# Substitutions in a minibinder against a phosphotyrosine phosphatase domain

The starting design was a 63-residue minibinder that laid two helices against a phosphotyrosine protein phosphatase I domain-containing protein from Acalyptratae. All structures and changes in binding described here were computed, not measured.

Target sequence: MKILFVCLGNTCRSPMAESVMEHLIQKHQLHDWHTDSAGLRDWNVGREPQGRAQHLLQQHGLKSRHLSRLITSQDFYDFDYILGMDSENLKELQQMANSLRPQPHCKILLLGSFLERKEDEIIPDPYFSQGMGGFHSAYLQINESCEAFVKKHRDDNNGS

Starting binder sequence: MENYTAAEVEAKFKEKIRAFDELDDKFLENGGEVTEEYEKEFEELQEEFKDLRKQAKGYGLPL

Computed backbone of the complex, before any changes:
């Protein structure tokens, strides 16, 4: 299983999601699973996750050494899942995939769509919100969504 | 708000991203407390960012 997390700048939501998933992969010994993250904008290419994201990860015993990168056309062929954080991410990802030939077979979804509660499906961008509250909320949504993803697909993986 | 060229919009947008990162660093260095000064600086950056995004849209820039 290969999973790519995508947000706008690749310094807040998507690196946190990658770190959470990496932890779950290790915790559940999913040795054939791989994860990465990428962005839709070049604002922060080559930079580490933003300080509030790093701080929050550290509070949960996690870390990220990810360097921000743009999503590429090749990513649509290399990953089984490309998971956006909000509706704007999803729309752009679908548009990119629709323009590619041959048509990619990766599944393009919201990370939050793995939750049963539809009101939590969107993971808002915390970058432009004051303080830590937006980051705390995003982390909780990301963590619960990643756990739901693993639960759904770990059972399928055991059946093959 | 000033009318910028497309190149100026791009340069200023990146400059404002760096300014947000600097404010974020100061916030964390001060123990993560939301002070009146922090709120004011954050709001000023948000307003400038909103203006730059509006001008970027007029040029068809993906910002």
């Amino acid at each position: 299983m290969k999973i790519l997390f995508v947000c706008l700048g690749n310094t807040c939501r998507s690196p946190m999601a990658e770190s959470v998933m990496e932890h779950l992969i290790q915790k559940h010994q999913l040795h054939d699973w791989h994860t990465d993250s990428a962005g839709l904008r070049d604002w922060n290419v080559g930079r580490e996750p933003q300080g509030r994201a790093q701080h929050l990860l550290q509070q949960h015993g996690l870390k990220s050494r990810h360097l921000s990168r743009l999503i590429t056309s090749q990513d649509f062929y290399d990953f089984d899942y490309i998971l956006g954080m909000d509706s704007e991410n999803l729309k752009e990802l679908q548009q990119m995939a629709n323009s590619l030939r041959p048509q990619p077979h990766c599944k393009i979804l919201l990370l939050g769509s793995f939750l049963e509660r539809k009101e939590d499906e969107i993971i808002p961008d915390p970058y432009f919100s004051q303080g830590m509250g937006g980051f705390h909320s995003a982390y909780l949504q990301i963590n619960e969504s990643c756990e739901a993803f693993v639960k759904k697909h770990r059972d399928d993986n055991n059946g093959s | 708000m000033e009318n910028y060229t497309a190149a100026e919009v791009e340069a200023k947008f990146k400059e404002k991203i760096r300014a947000f990162d600097e404010l974020d660093d100061k916030f964390l260095e001060n123990g993560g407390e939301v002070t009146e000064e922090y709120e004011k600086e954050f709001e000023e950056l948000q307003e400038e960012f909103k203006d730059l995004r509006k001008q970027a849209k007029g040029y068809g820039l993906p910002l």

Residues belong to the binder unless marked as the target's. Helix 1 ran from F13, on target W43, past I17 and F20, on target Y127, to D24, F27 and L28 around target R52. Helix 2 followed the target loop from F128 to G131, and the terminal loop reached target R41 and W43.

## Trial 1: F27Y, R53H

The pair F to Y at position 27 and R to H at position 53 was predicted to match the running best, the starting design, which was retained. Y27 kept the old packing and added a hydrogen bond to the target M132 backbone, while H53 lost target F128. These effects may have cancelled, or both been small.

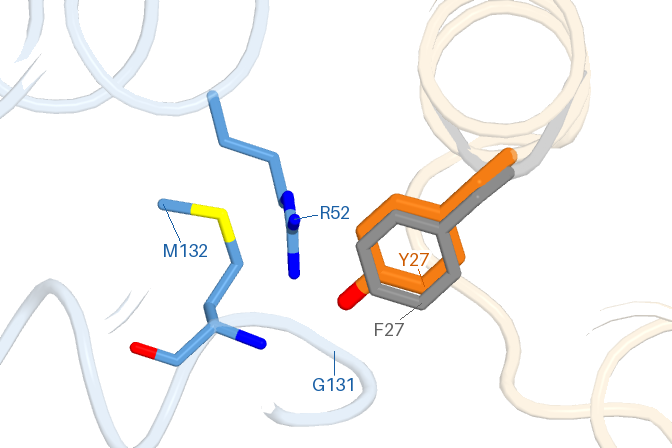
F to Y at position 27 (old side chain gray, new orange), beside target R52, G131 and M132 (blue). The close-ups each come from a single predicted structure, whose polar contacts are dashed; the text goes by what most predictions agree on, which may be fewer bonds.

## Trial 2: F13M, L28Y, F42Y

Predicted binding after F to M at position 13, L to Y at position 28 and F to Y at position 42 was worse than that of the running best. The original residues had rested on target W43, the target R52 helix and the target F128 loop, respectively. The variant could not be placed reliably, leaving the cause open.

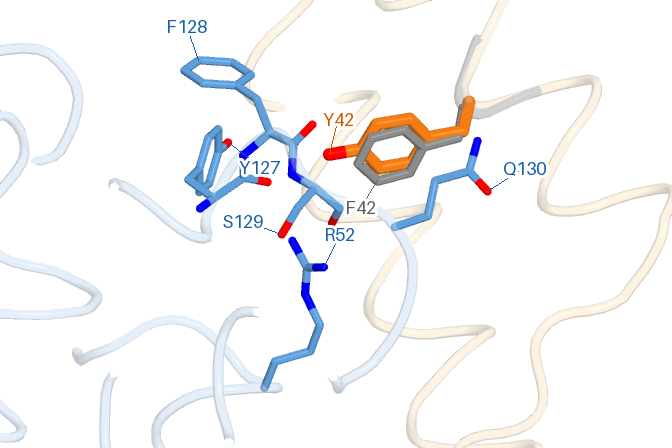
F to Y at position 42, overlaid on the earlier pose near target F128, S129 and Q130.

## Trial 3: K14N, L28W

K to N at position 14 with L to W at position 28 brought a predicted affinity loss. K14 had only grazed target D42, whereas L28 had sat against target G51, R52 and H55. Tryptophan may be too bulky there, although the modelled complex was too uncertain to show this.

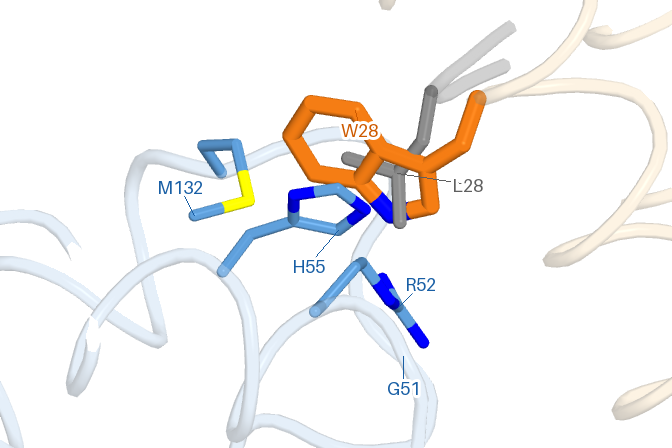
L to W at position 28, beside target G51, R52 and H55.

## Trial 4: K14R, F42H, P62K

Carrying K to R at position 14, F to H at position 42 and P to K at position 62, the binder was predicted to bind better, and it became the running best. R14 formed a salt bridge with target D42. H42 hydrogen-bonded to the backbone of target F128 and S129, which a phenyl ring cannot do. K62 kept the backbone bond to target R41 and added packing, while I17 left target W43. Any of the substitutions could have contributed.

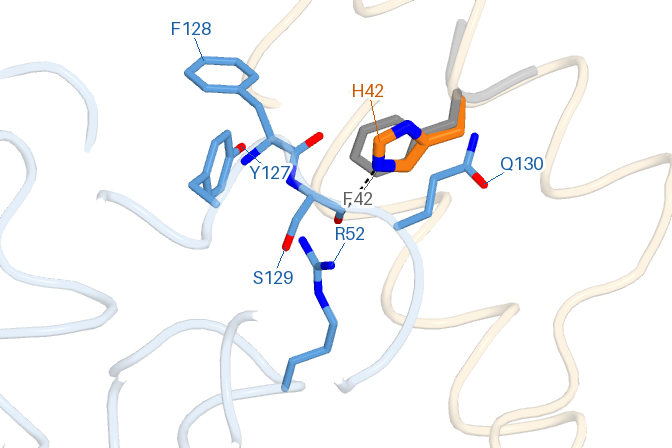
F to H at position 42, beside target F128, S129 and Q130.

## Trial 5: I17Y, F27L, K62D

The set I to Y at position 17, F to L at position 27 and K to D at position 62 was predicted to underperform the running best. Y17 extended its packing to target W43, N44 and F128, and L27 kept its partners, but R18 lost its bond to target N44. D62 gave up target R41 and lay near target E92, suggesting charge repulsion.

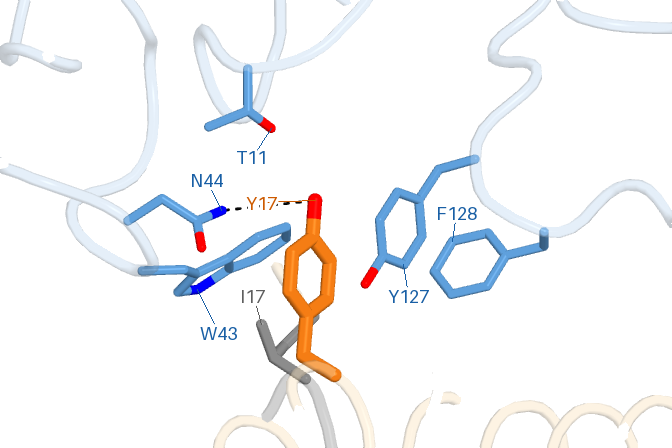
I to Y at position 17, among target W43, N44, Y127 and F128.

## Trial 6: L28W, L63E

Computed binding after L to W at position 28 and L to E at position 63 was far worse than that of the running best. No trustworthy placement emerged. Crowding against the target R52 helix and a new charge near target W43 were both plausible causes.

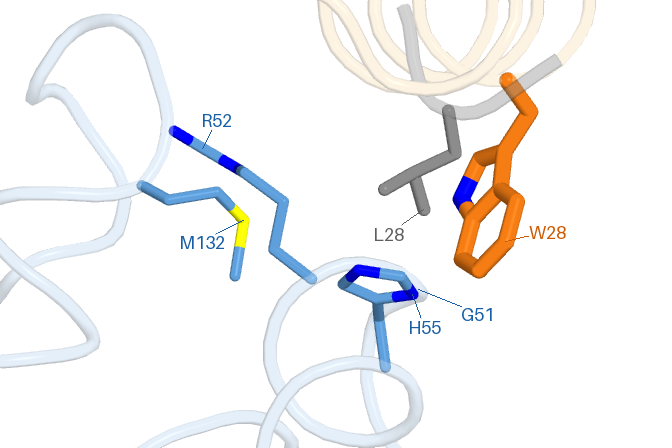
L to W at position 28, overlaid on the earlier pose near target G51, R52 and H55.

## Trial 7: F27Y, E39K, Q46I

F to Y at position 27, E to K at position 39 and Q to I at position 46 gave a predicted affinity gain and were carried forward. Y27 again bonded to the target M132 backbone, and position 39 still only brushed target Q130. I46 traded a hydrogen bond to the target F128 backbone for packing on that residue, which may suit a nonpolar neighbour.

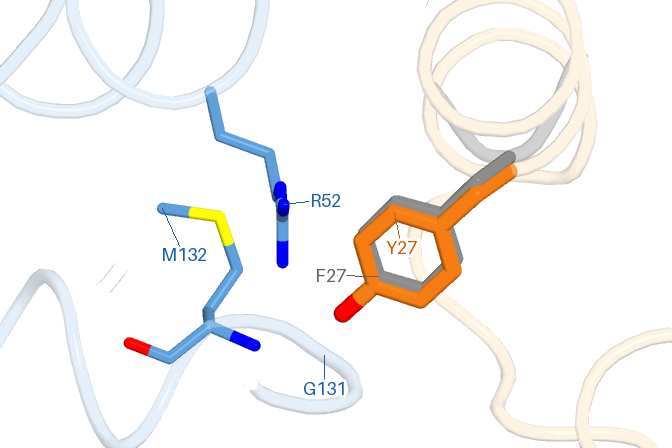
F to Y at position 27, beside target R52, G131 and M132.

## Trial 8: E43S, L63D

With E to S at position 43 and L to D at position 63, the binder was expected to bind far worse than the running best. Position 43 stayed peripheral, but D63 lost leucine's packing on target W43, plausibly a poor neighbour for a carboxylate. Elsewhere, I17 packing and a D21 hydrogen bond, both with target Y127, disappeared.

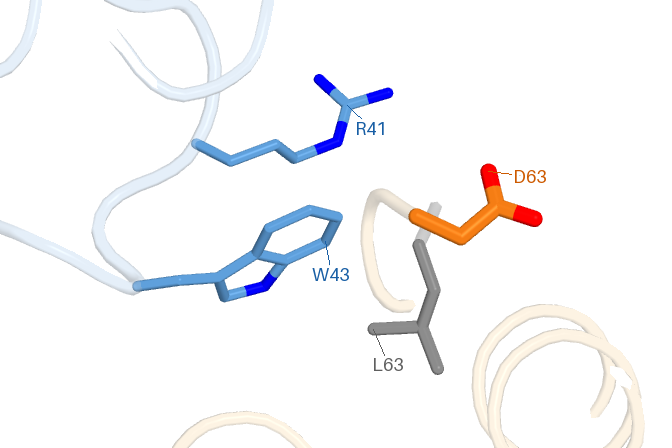
L to D at position 63, near target R41 and W43.

## Trial 9: R14Y, K39Q, R53Q

The combination of R to Y at position 14, K to Q at position 39 and R to Q at position 53 fell behind the running best in predicted binding. Y14 reduced the salt bridge with target D42 to a hydrogen bond, and Q53 left target F128. New packing of Y14 on target W43 and Q39 on target Q130 apparently did not compensate.

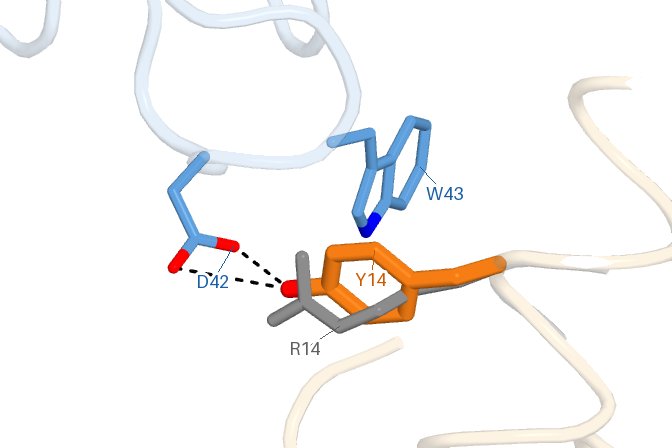
R to Y at position 14, beside target D42 and W43.

## Trial 10: R18L, E43S, F49R

Modelled binding after R to L at position 18, E to S at position 43 and F to R at position 49 was far weaker than that of the running best. L18 lost arginine's hydrogen bonds to target W43 and N44, and R49 placed a charge among target W43, Y127 and F128. Either may have disturbed the aromatic patch, since I17 left target Y127 and F20 left target F128. S43 gained a bond to target Q130.

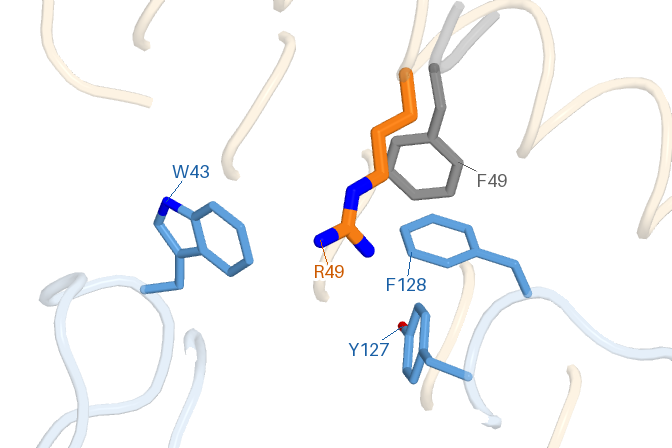
F to R at position 49, among target W43, Y127 and F128.

## Trial 11: F13A, E43Q, R53V

F to A at position 13, E to Q at position 43 and R to V at position 53 lowered predicted affinity. Position 43 remained marginal. The shorter A13 and V53 no longer reached target W43 and F128, respectively, probably leaving those rings less covered.

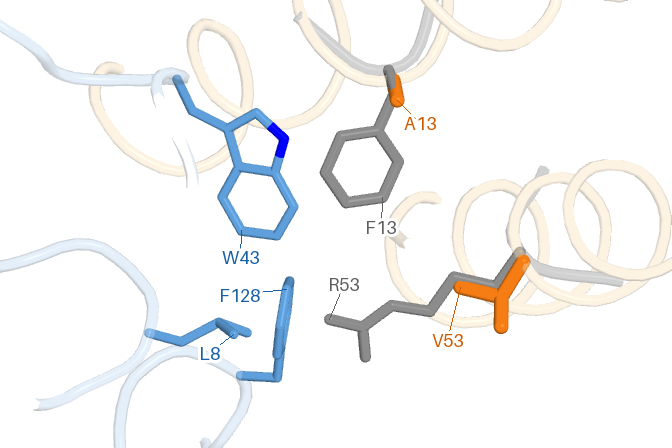
R to V at position 53 and F to A at position 13, near target W43 and F128.

## Trial 12: R18K, F20W, R53Q

Carrying R to K at position 18, F to W at position 20 and R to Q at position 53, the binder was predicted to bind worse than the running best. W20 kept its packing and bonded to the target Y127 backbone, but K18 and Q53 held no lasting contacts. Positive charge alone seemed insufficient to replace arginine's hydrogen bonding at position 18.

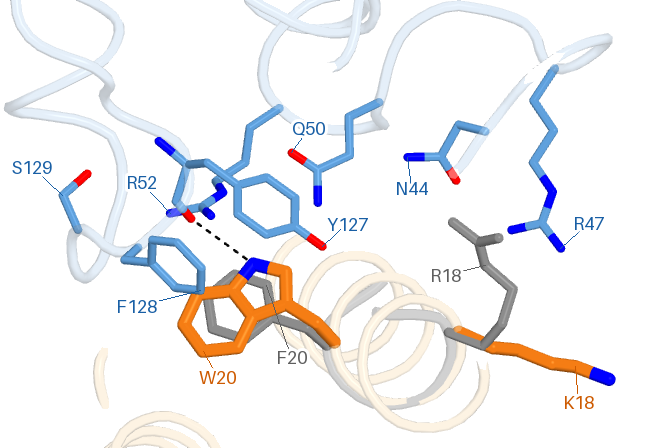
F to W at position 20 and R to K at position 18, near target N44, R47, Y127 and F128.

## Trial 13: I17V, Y27D, V34L

The set I to V at position 17, Y to D at position 27 and V to L at position 34 was computed to underperform the running best. V17 kept the backbone bond to target Y127 but lost the packing, D27 lost target R52, G131 and M132, and neighbouring Y38 also disengaged. Lost packing likely mattered more than loop position 34, which had scarcely met the target.

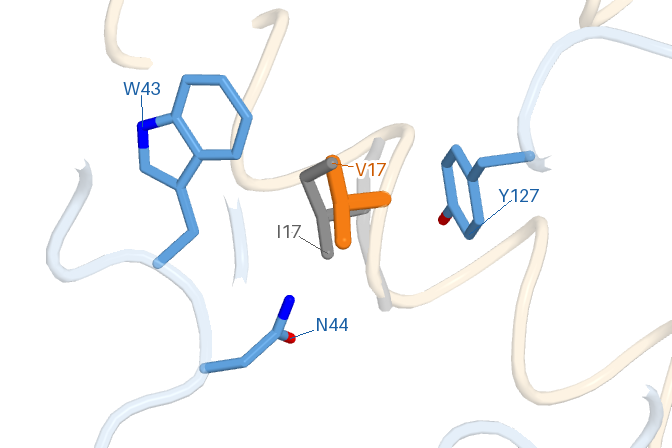
I to V at position 17, near target W43, N44 and Y127.

## Trial 14: Y27F, H42F, L63I

Predicted binding after Y to F at position 27, H to F at position 42 and L to I at position 63 was worse than that of the running best. Both phenylalanines still packed but lacked the hydrogen bonds to the target backbone, consistent with a benefit from polar rings. I63 also loosened from target W43, so the effects could not be separated.

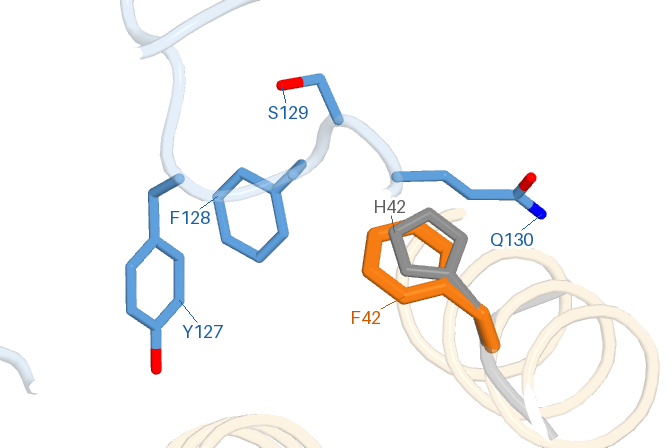
H to F at position 42, beside target F128, S129 and Q130.

## Trial 15: D24H, R53K

D to H at position 24 with R to K at position 53 raised predicted affinity, giving a new running best. H24 packed against and hydrogen-bonded to target R52, giving up aspartate's salt bridge and its contact with target Q50. K53 stayed on target F128, while Y27 left target R52. These contacts did not readily explain the gain.

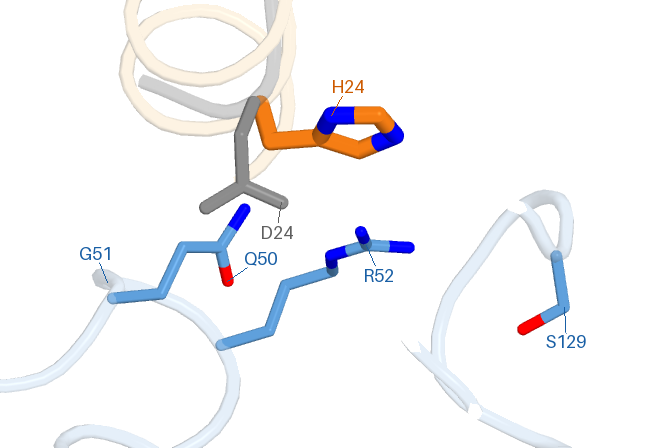
D to H at position 24, beside target Q50, G51 and R52.

## Trial 16: R18S, K53R, L63D

With R to S at position 18, K to R at position 53 and L to D at position 63, the binder was expected to bind far worse than the running best. Its placement was uncertain. Serine was probably too short to reach target W43 and N44, and an acid at position 63 had already accompanied large losses.

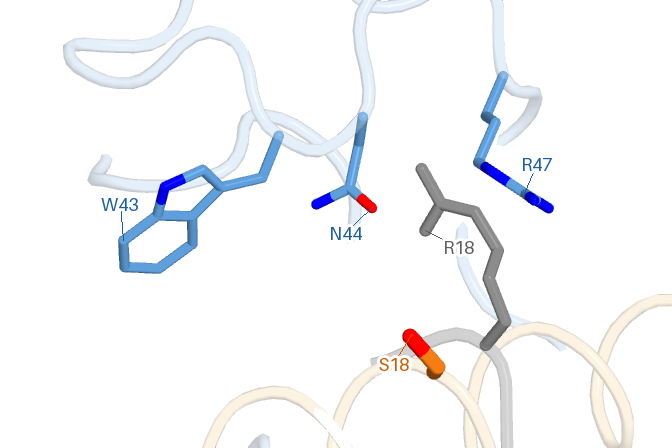
R to S at position 18, near target W43, N44 and R47.

## Trial 17: F13Y, R18W, Y27A

The set F to Y at position 13, R to W at position 18 and Y to A at position 27 trailed the running best in predicted binding. Y13 stayed on target W43. W18 retained target W43 and R47 but lost target N44, and A27 no longer reached target G131 or M132. These losses, along with K53 leaving target F128, may explain the decline.

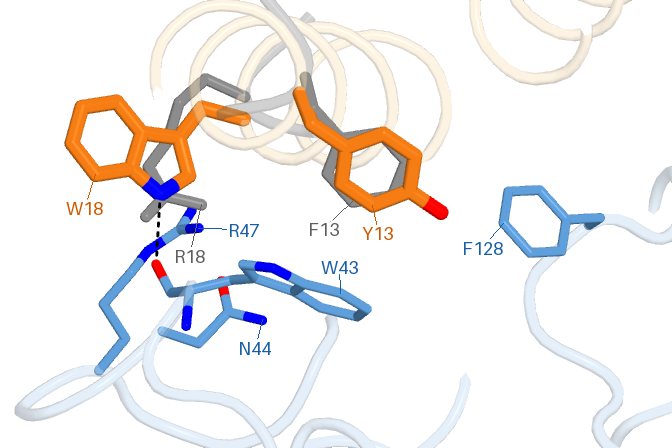
R to W at position 18 and F to Y at position 13, near target W43, N44 and R47.

## The final design

The overall best came from trial 15 and included the substitutions of trials 4 and 7. It was predicted to bind far better than the starting design, with a confidently modelled interface.

Final binder sequence: MENYTAAEVEAKFREKIRAFDELHDKYLENGGEVTEEYKKEHEELIEEFKDLKKQAKGYGLKL

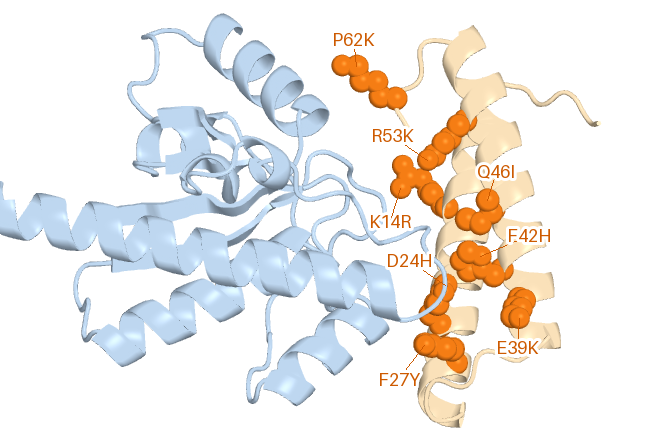
The final complex, with the target pale blue, the binder pale orange and side chains that differ from the start as orange spheres.

## What the predictions favored

The predictions favored covering target W43, Y127 and F128 with nonpolar side chains at binder positions 13, 17, 20, 46 and 49, supported by a long basic residue at 53. Arginine suited position 14, opposite target D42, and position 18, opposite target W43 and N44. Polar rings were favored at 24, 27 and 42: histidine against target R52, tyrosine against target M132, and histidine along the backbone of target F128 and S129. L28 and K62 held the ends of the site.

The predictions disfavored acids at 62 or 63, large aromatics at 28, small residues at 13 or 27, and every tested replacement of R18. Because substitutions always came in groups, each preference remained an inference.